Fitting a Minibinder to a LysR-Type Domain

A phenylalanine offers its aromatic ring from a helix near the start of our target, an HTH lysR-type domain-containing protein from Rhizobium sullae. It belongs to a site that mixes oily side chains with polar ones, and facing it is a 90-residue minibinder. Every structure and outcome we discuss is computed, and none is measured.

The target sequence: MGDGSVDRFSSLQLFVRVVDHGSFTHVGRELGIGPPAANKQIAGLEAHVGTQFLSRTSRGLPPTNAGRELLAN

The starting binder: SLNPRDALLYVEFLVRLLPIHLRHGEKDQAEKARKAIVGDSQGAIDKIDDRVDYLEKAAKRLGADYSDEIRDLKDGKKEFIKLYKKYKNQ

Predicted starting complex, target first:
Amino acid sequence: MGDGSVDRFSSLQLFVRVVDHGSFTHVGRELGIGPPAANKQIAGLEAHVGTQFLSRTSRGLPPTNAGRELLAN
Amino acid sequence: SLNPRDALLYVEFLVRLLPIHLRHGEKDQAEKARKAIVGDSQGAIDKIDDRVDYLEKAAKRLGADYSDEIRDLKDGKKEFIKLYKKYKNQ
């Protein structure tokens, strides 16, 4: 894992921010990372843990059921 | 670099995925989450061991006192060991 557990925590924080703002673009401006990089970071976390947290639809980025339950706690 | 508190918060988030997946009958996803908890806990333990070893050698070489950081690392390690043991054999 190397620095992976710290990077994974940062990816969780990014996920929370994306859901709060509803877009990669807004979070990218806030955190200084581009929308494709933000998506890749969250997708990397999802692949590592075997759980999708975001639905990537034509209408936006609503959280999945797992994502919603993680945010509730 | 390793931040044990952030790493622990991350692994504890993974722990919350297990009941979510099991409640929804998603056994493959639950197993992958369990493996991630075990692997990420083991990784954190290994990195803490390396950092403690480095600091102990540096303290002796330089006459420096890193005892507070070493203690914090060892405290964090205990939590990862508990997580590793709990989930390794589920």

The binder's first helix supplies most of the interface. Its D6, L9 and Y10 gather around that phenylalanine, the target's F9, while its F13, L14 and L17 cover the target's L12, V49, F53 and L70. Binder H21 hydrogen-bonds to target T51, and D40, on the binder's second helix, does the same with target H48. Every substitution is made in the binder, and each variant is built on and compared with the best design so far, the current lead.

What happens if we change K to S at position 32? The variant ranks better and becomes the current lead. The lysine, on the second helix, rests against target G50, whereas serine only grazes V49 and G50. Binder L17 also loses contact with target V49. Added contact cannot explain the gain, so perhaps a small residue lets this helix settle more comfortably.

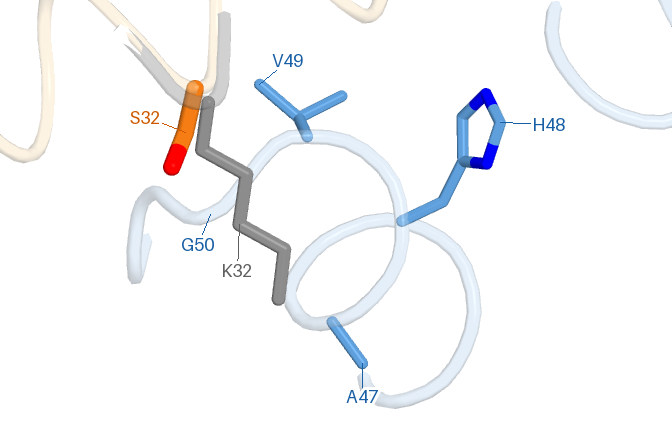
K to S at position 32, with the old side chain gray, the new one orange and target residues A47, H48, V49 and G50 blue. Dashes in these pictures mark polar contacts in a single prediction; the description keeps to bonds found in a majority of the models.

Suppose we pair F to R at position 13 with I to V at position 20: how does that fare? It ranks better, and both substitutions are carried forward. Phenylalanine lies against target L12 and L70, while arginine hydrogen-bonds to N73 and the backbone of L70. Valine keeps target E69 but gives up A66 and L70. Nearby, binder R16 moves from L70 to E69, and binder R23 loses its salt bridge to E69. Arginine's hydrogen-bond donors plausibly suit the carbonyls exposed where the target's helix ends, though we cannot divide the credit.

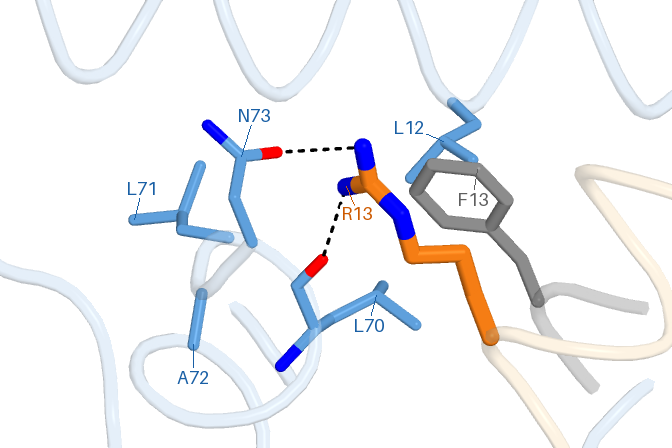
F to R at position 13, with target L12 and L70 through N73.

What about Y to F at position 10, together with V to I at position 20? This pair ranks worse. Tyrosine touches target R8, F9 and L45, and phenylalanine keeps these while adding L12 and H48. Position 20 meets target E69 either way. The contacts do not explain the decline, and they show that touching more of the target need not help.

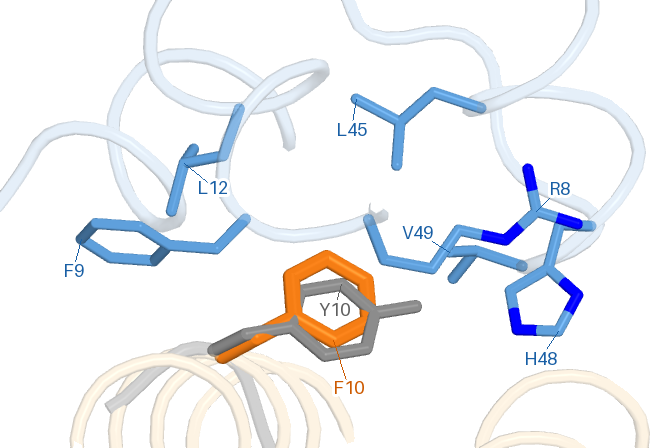
Y to F at position 10, among target R8, F9, L12, L45 and H48.

How would H to L at position 21 and D to L at position 40 do? They rank far worse, and the binder can no longer be placed reliably on the target. The histidine and aspartate hydrogen-bond to target T51 and H48 respectively. A leucine side chain cannot do that, so losing either bond, or both, is a likely cause.

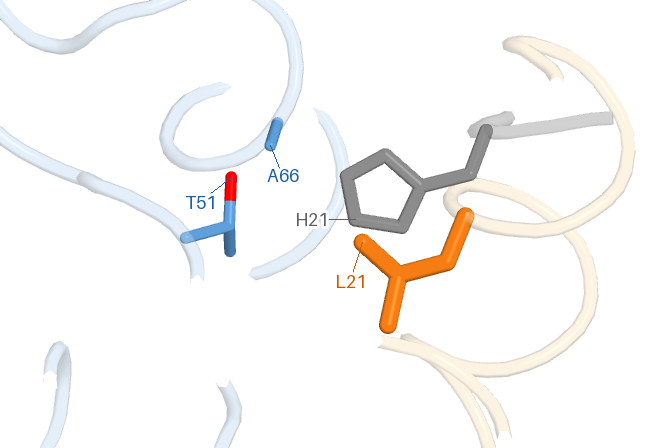
H to L at position 21, near target T51 and A66.

What do you expect from Y to D at position 10 with D to Y at position 46? The result ranks far worse, with no dependable model of the complex. Aspartate puts a short, charged group where a ring covered target R8, F9 and L45, probably a poor trade. Binder D46 has no consistent target contact, but its replacement could still contribute.

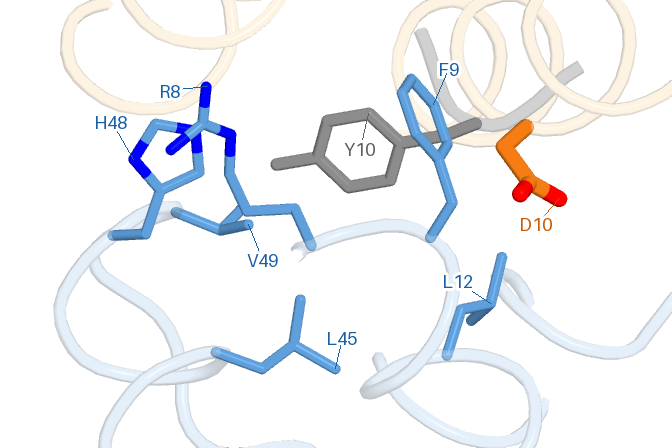
Y to D at position 10, with target R8, F9, L12 and L45.

And if we change L to Y at position 17 and S to L at position 32? That variant ranks far worse, and its placement is uncertain. In the current lead, L17 nestles among target F53, A66 and E69, while S32 just brushes V49 and G50. Both replacements are bulkier, so crowding at either spot is a reasonable guess.

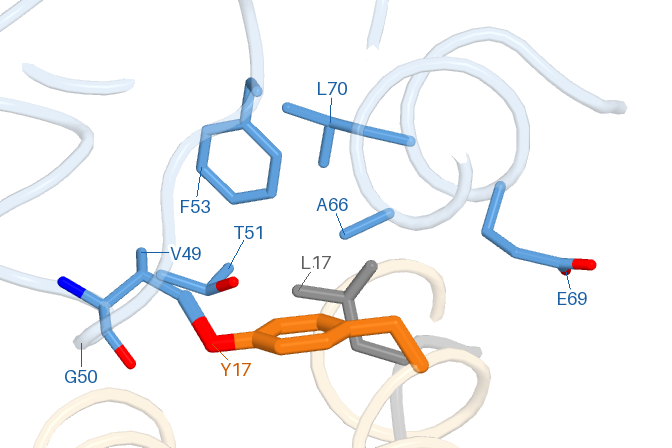
L to Y at position 17, facing target F53, A66, E69 and L70.

What does L to A at position 17 do by itself? It ranks worse. Alanine scarcely reaches target F53, A66 and E69, which leucine contacts well. Binder V20 picks up target N65 and A66, and other neighbours shift too, without making up the difference. We can infer that this largely hydrophobic patch needs more filling than a methyl group provides.

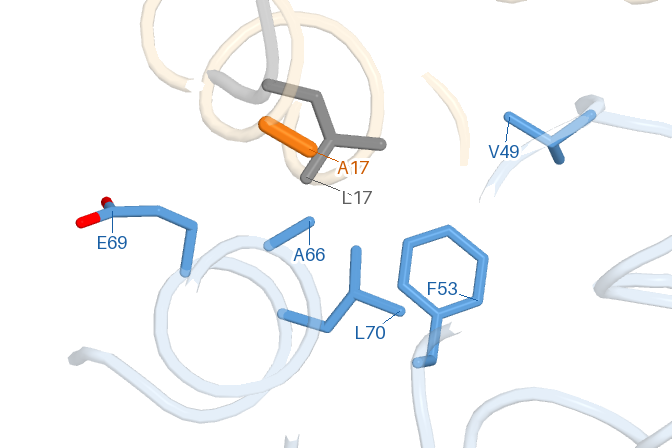
L to A at position 17, with target F53, A66, E69 and L70.

Where does D to P at position 6 leave us? It ranks about the same, so the current lead stays. Proline leans on target F9 just as aspartate does. Elsewhere, binder K47 gains contact with target M1, and binder R13 loses its bond to N73. Proline often disrupts helices, but is probably tolerated here because it sits near the start of one.

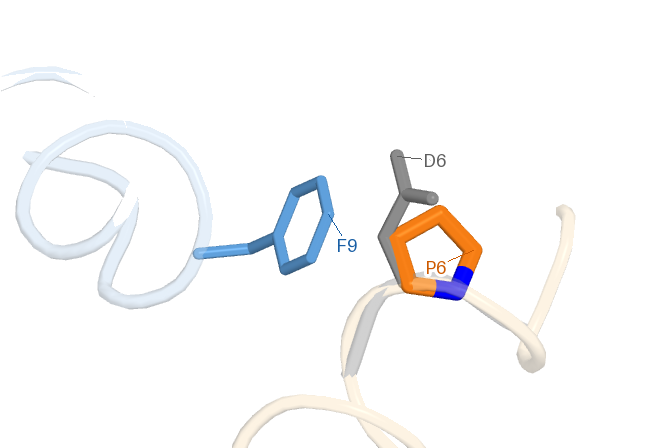
D to P at position 6, beside target F9.

How does R to F at position 13 fare alongside D to L at position 46? The variant ranks far worse. Phenylalanine settles against target L12, F53 and L70, but arginine's hydrogen bonds disappear, as does the bond from binder R16 to the backbone of target A72. Position 46 has no lasting target contact in either form. The lost bonds are the likelier cause, although an effect of L46 on the binder itself remains possible.

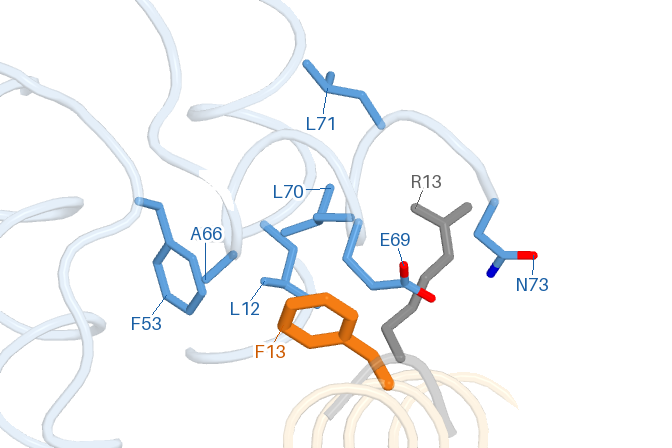
R to F at position 13, among target L12, F53, L70 and N73.

What if we combine R to L at position 13 with D to N at position 40? The combination ranks far worse and yields no trustworthy arrangement of the two proteins. Leucine cannot reproduce arginine's bonds to target L70 and N73. Asparagine can still hydrogen-bond, but lacks the negative charge that aspartate presents to target H48. Either change might be responsible.

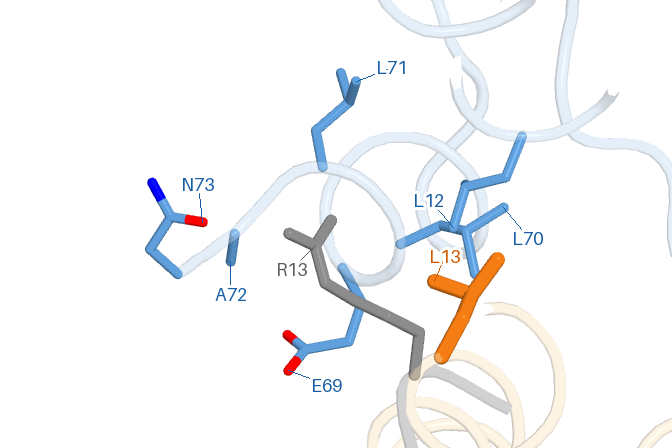
R to L at position 13, laid onto the earlier design's pose near target L70 through N73.

What follows from L to F at position 14 alone? It ranks far worse. Leucine touches target V49, and the ring extends to L45 and H48 as well. Meanwhile binder A36 meets target H48, and binder L9 comes away from target F9. This suggests that the larger side chain shifts how the helices sit, gaining local contact at the expense of the overall fit.

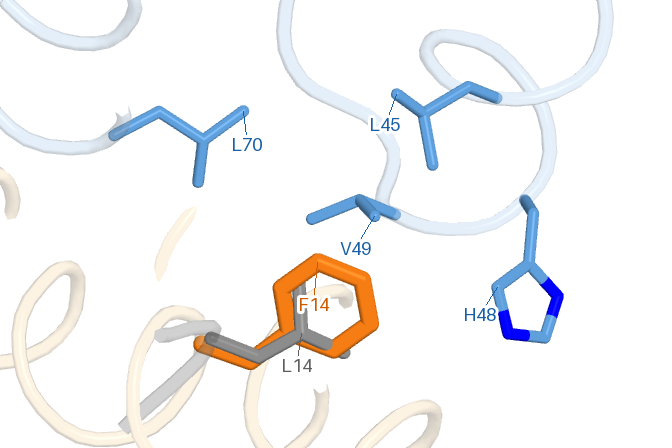
L to F at position 14, with target L45, H48, V49 and L70.

How about D to E at position 6 plus R to I at position 13? Together they rank far worse, leaving the binding geometry unresolved. Glutamate keeps the charge of the aspartate beside target F9, whereas isoleucine removes the group that bonds to L70 and N73. Chemistry points toward position 13, but this variant does not isolate it.

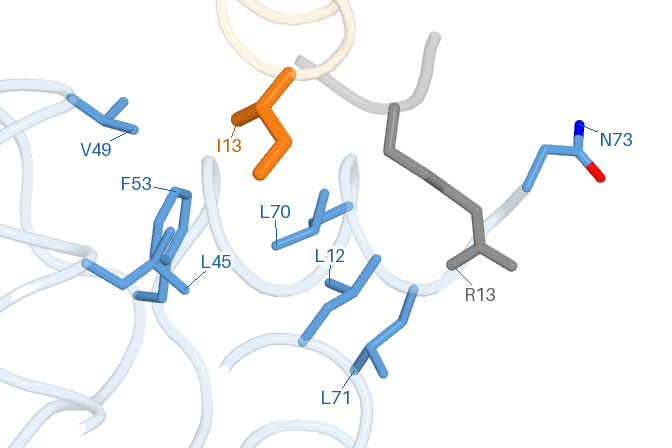
R to I at position 13, with target L12, F53, L70 and N73.

What is the effect of R to M at position 16? The design ranks worse. Arginine lies along target E69 and hydrogen-bonds to the backbone of A72, while methionine makes only glancing contact with E69. Methionine is also long and flexible, so what is missing is probably the positive, hydrogen-bonding tip.

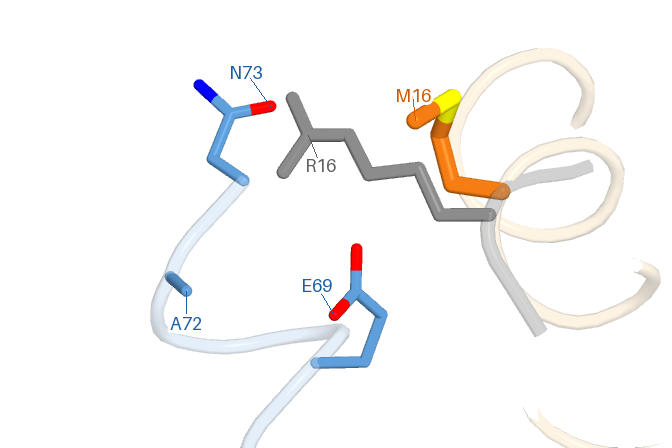
R to M at position 16, beside target E69, A72 and N73.

Where would you place R to Y at position 16 with H to Y at position 24? This variant ranks far worse, and no convincing complex emerges. A rigid, neutral ring is unlikely to mimic arginine against target E69 and A72. Binder H24 only skims target N65, though a larger ring there may carry its own cost.

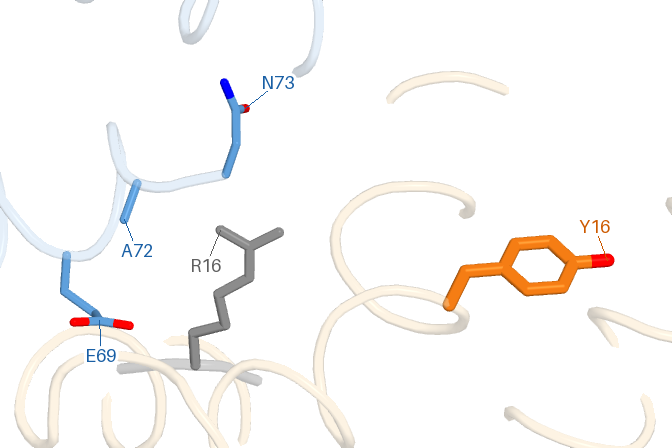
R to Y at position 16, overlaid on the earlier design's pose with target E69, A72 and N73.

What comes of D to N at position 6 and L to H at position 17? They rank far worse, with too uncertain a structure to read new contacts. Asparagine is close in size to the aspartate beside target F9. Histidine brings a polar ring to leucine's place against target F53 and A66, which seems the more disruptive change.

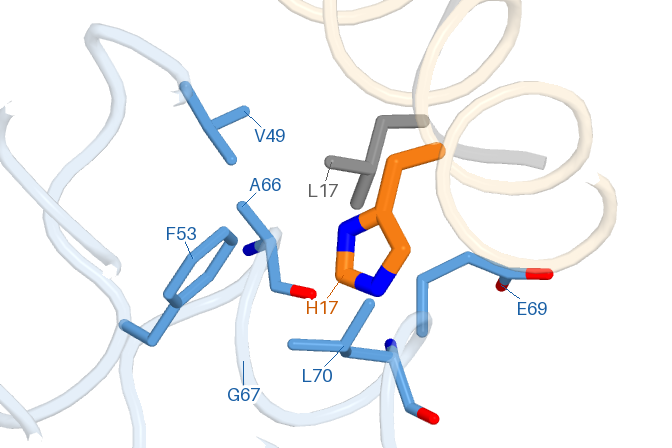
L to H at position 17, superimposed on the earlier design's pose near target F53, A66, E69 and L70.

How does the binder respond to R to I at position 13 with H to L at position 21? It ranks far worse and finds no well-defined position on the target. The old side chains hydrogen-bond to the target's tail and to T51, respectively. Their hydrocarbon replacements cannot, which presumably leaves those polar groups without partners.

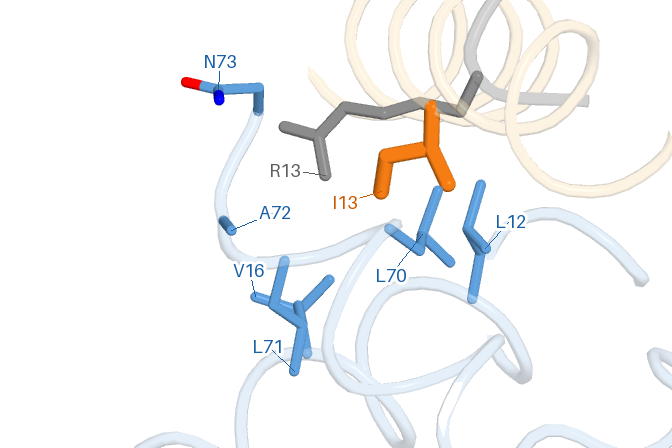
R to I at position 13, shown with target L12, V16 and L70 through N73.

On the second helix, what do S to W at position 32 and D to T at position 40 bring? The pair ranks far worse, and the modelled docking is unreliable. Tryptophan may not fit where serine sits by target V49 and G50, and threonine may fail to replace aspartate's bond to H48. We cannot tell these explanations apart.

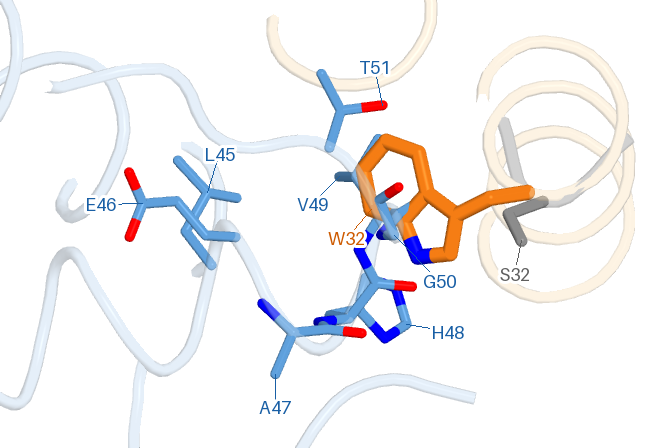
S to W at position 32, laid onto the earlier design's pose beside target H48, V49, G50 and T51.

What about H to R at position 24? The ranking is essentially unchanged, and the current lead is kept. Both residues only brush target N65, as we might expect at the rim of an interface. Binder R13 loses its bond to target N73, as it does with proline at position 6, which suggests that this particular bond is dispensable.

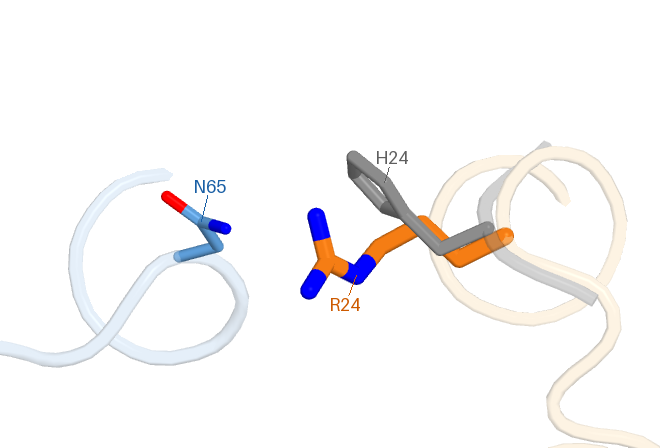
H to R at position 24, next to target N65.

What happens with L to V at position 14 and V to L at position 20? The variant ranks better and becomes the current lead. Valine keeps the contact with target V49, the new leucine shifts position 20 from target E69 to A66, and binder Y10 gains target L12. Less bulk at one position and more reach at the other may seat the helix better, but neither substitution is tested alone.

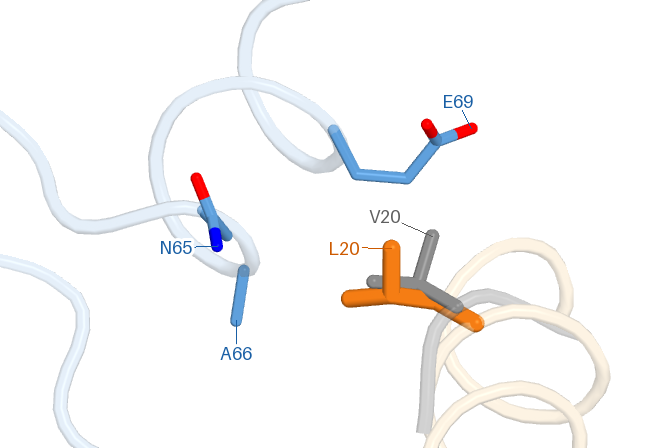
V to L at position 20, with target N65, A66 and E69.

That variant is the best overall. It ranks far better than the starting binder, and its interface is predicted with confidence. It carries F to R at position 13, L to V at position 14, I to L at position 20 and K to S at position 32.

Its sequence: SLNPRDALLYVERVVRLLPLHLRHGEKDQAESARKAIVGDSQGAIDKIDDRVDYLEKAAKRLGADYSDEIRDLKDGKKEFIKLYKKYKNQ

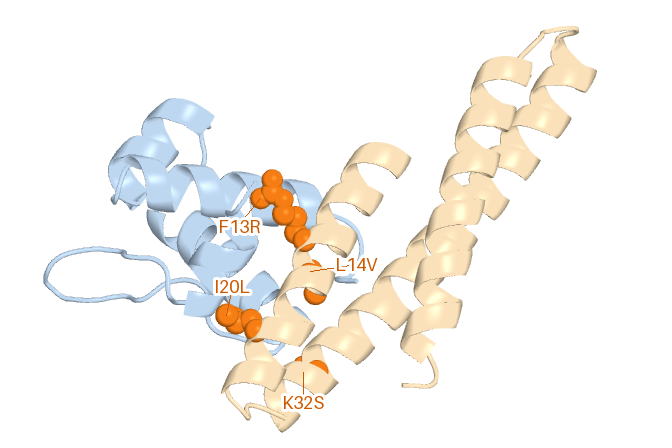
The whole final complex, with the target pale blue, the binder pale orange and the side chains that differ from the start as orange spheres.

So what does this target want from a binder? The predictions favor a closely fitted hydrophobic stripe on the first helix: tyrosine at position 10 against target R8, F9, L12 and L45, a compact valine at 14 against V49, leucine at 17 over F53 and A66, and leucine at 20 on A66.

Around that stripe they favor hydrogen bonds. In the final model, binder R13 reaches the backbone of target L70, L71 and A72, and binder R16 reaches that of A72. Binder H21 pairs with target T51, and binder D40 with target H48. On the second helix, the small serine at 32 and the backbone of A33 bond to the backbone of target V49.

Binder positions 6 and 24 each tolerate a substitution, without gain. The clearest things to avoid, because they are tested singly, are phenylalanine at 14, alanine at 17 and methionine at 16. With less certainty about individual causes, the predictions also disfavor aspartate at 10, polar rings at 17, bulk at 32, and hydrophobic replacements for the hydrogen-bonding side chains at 13, 21 and 40.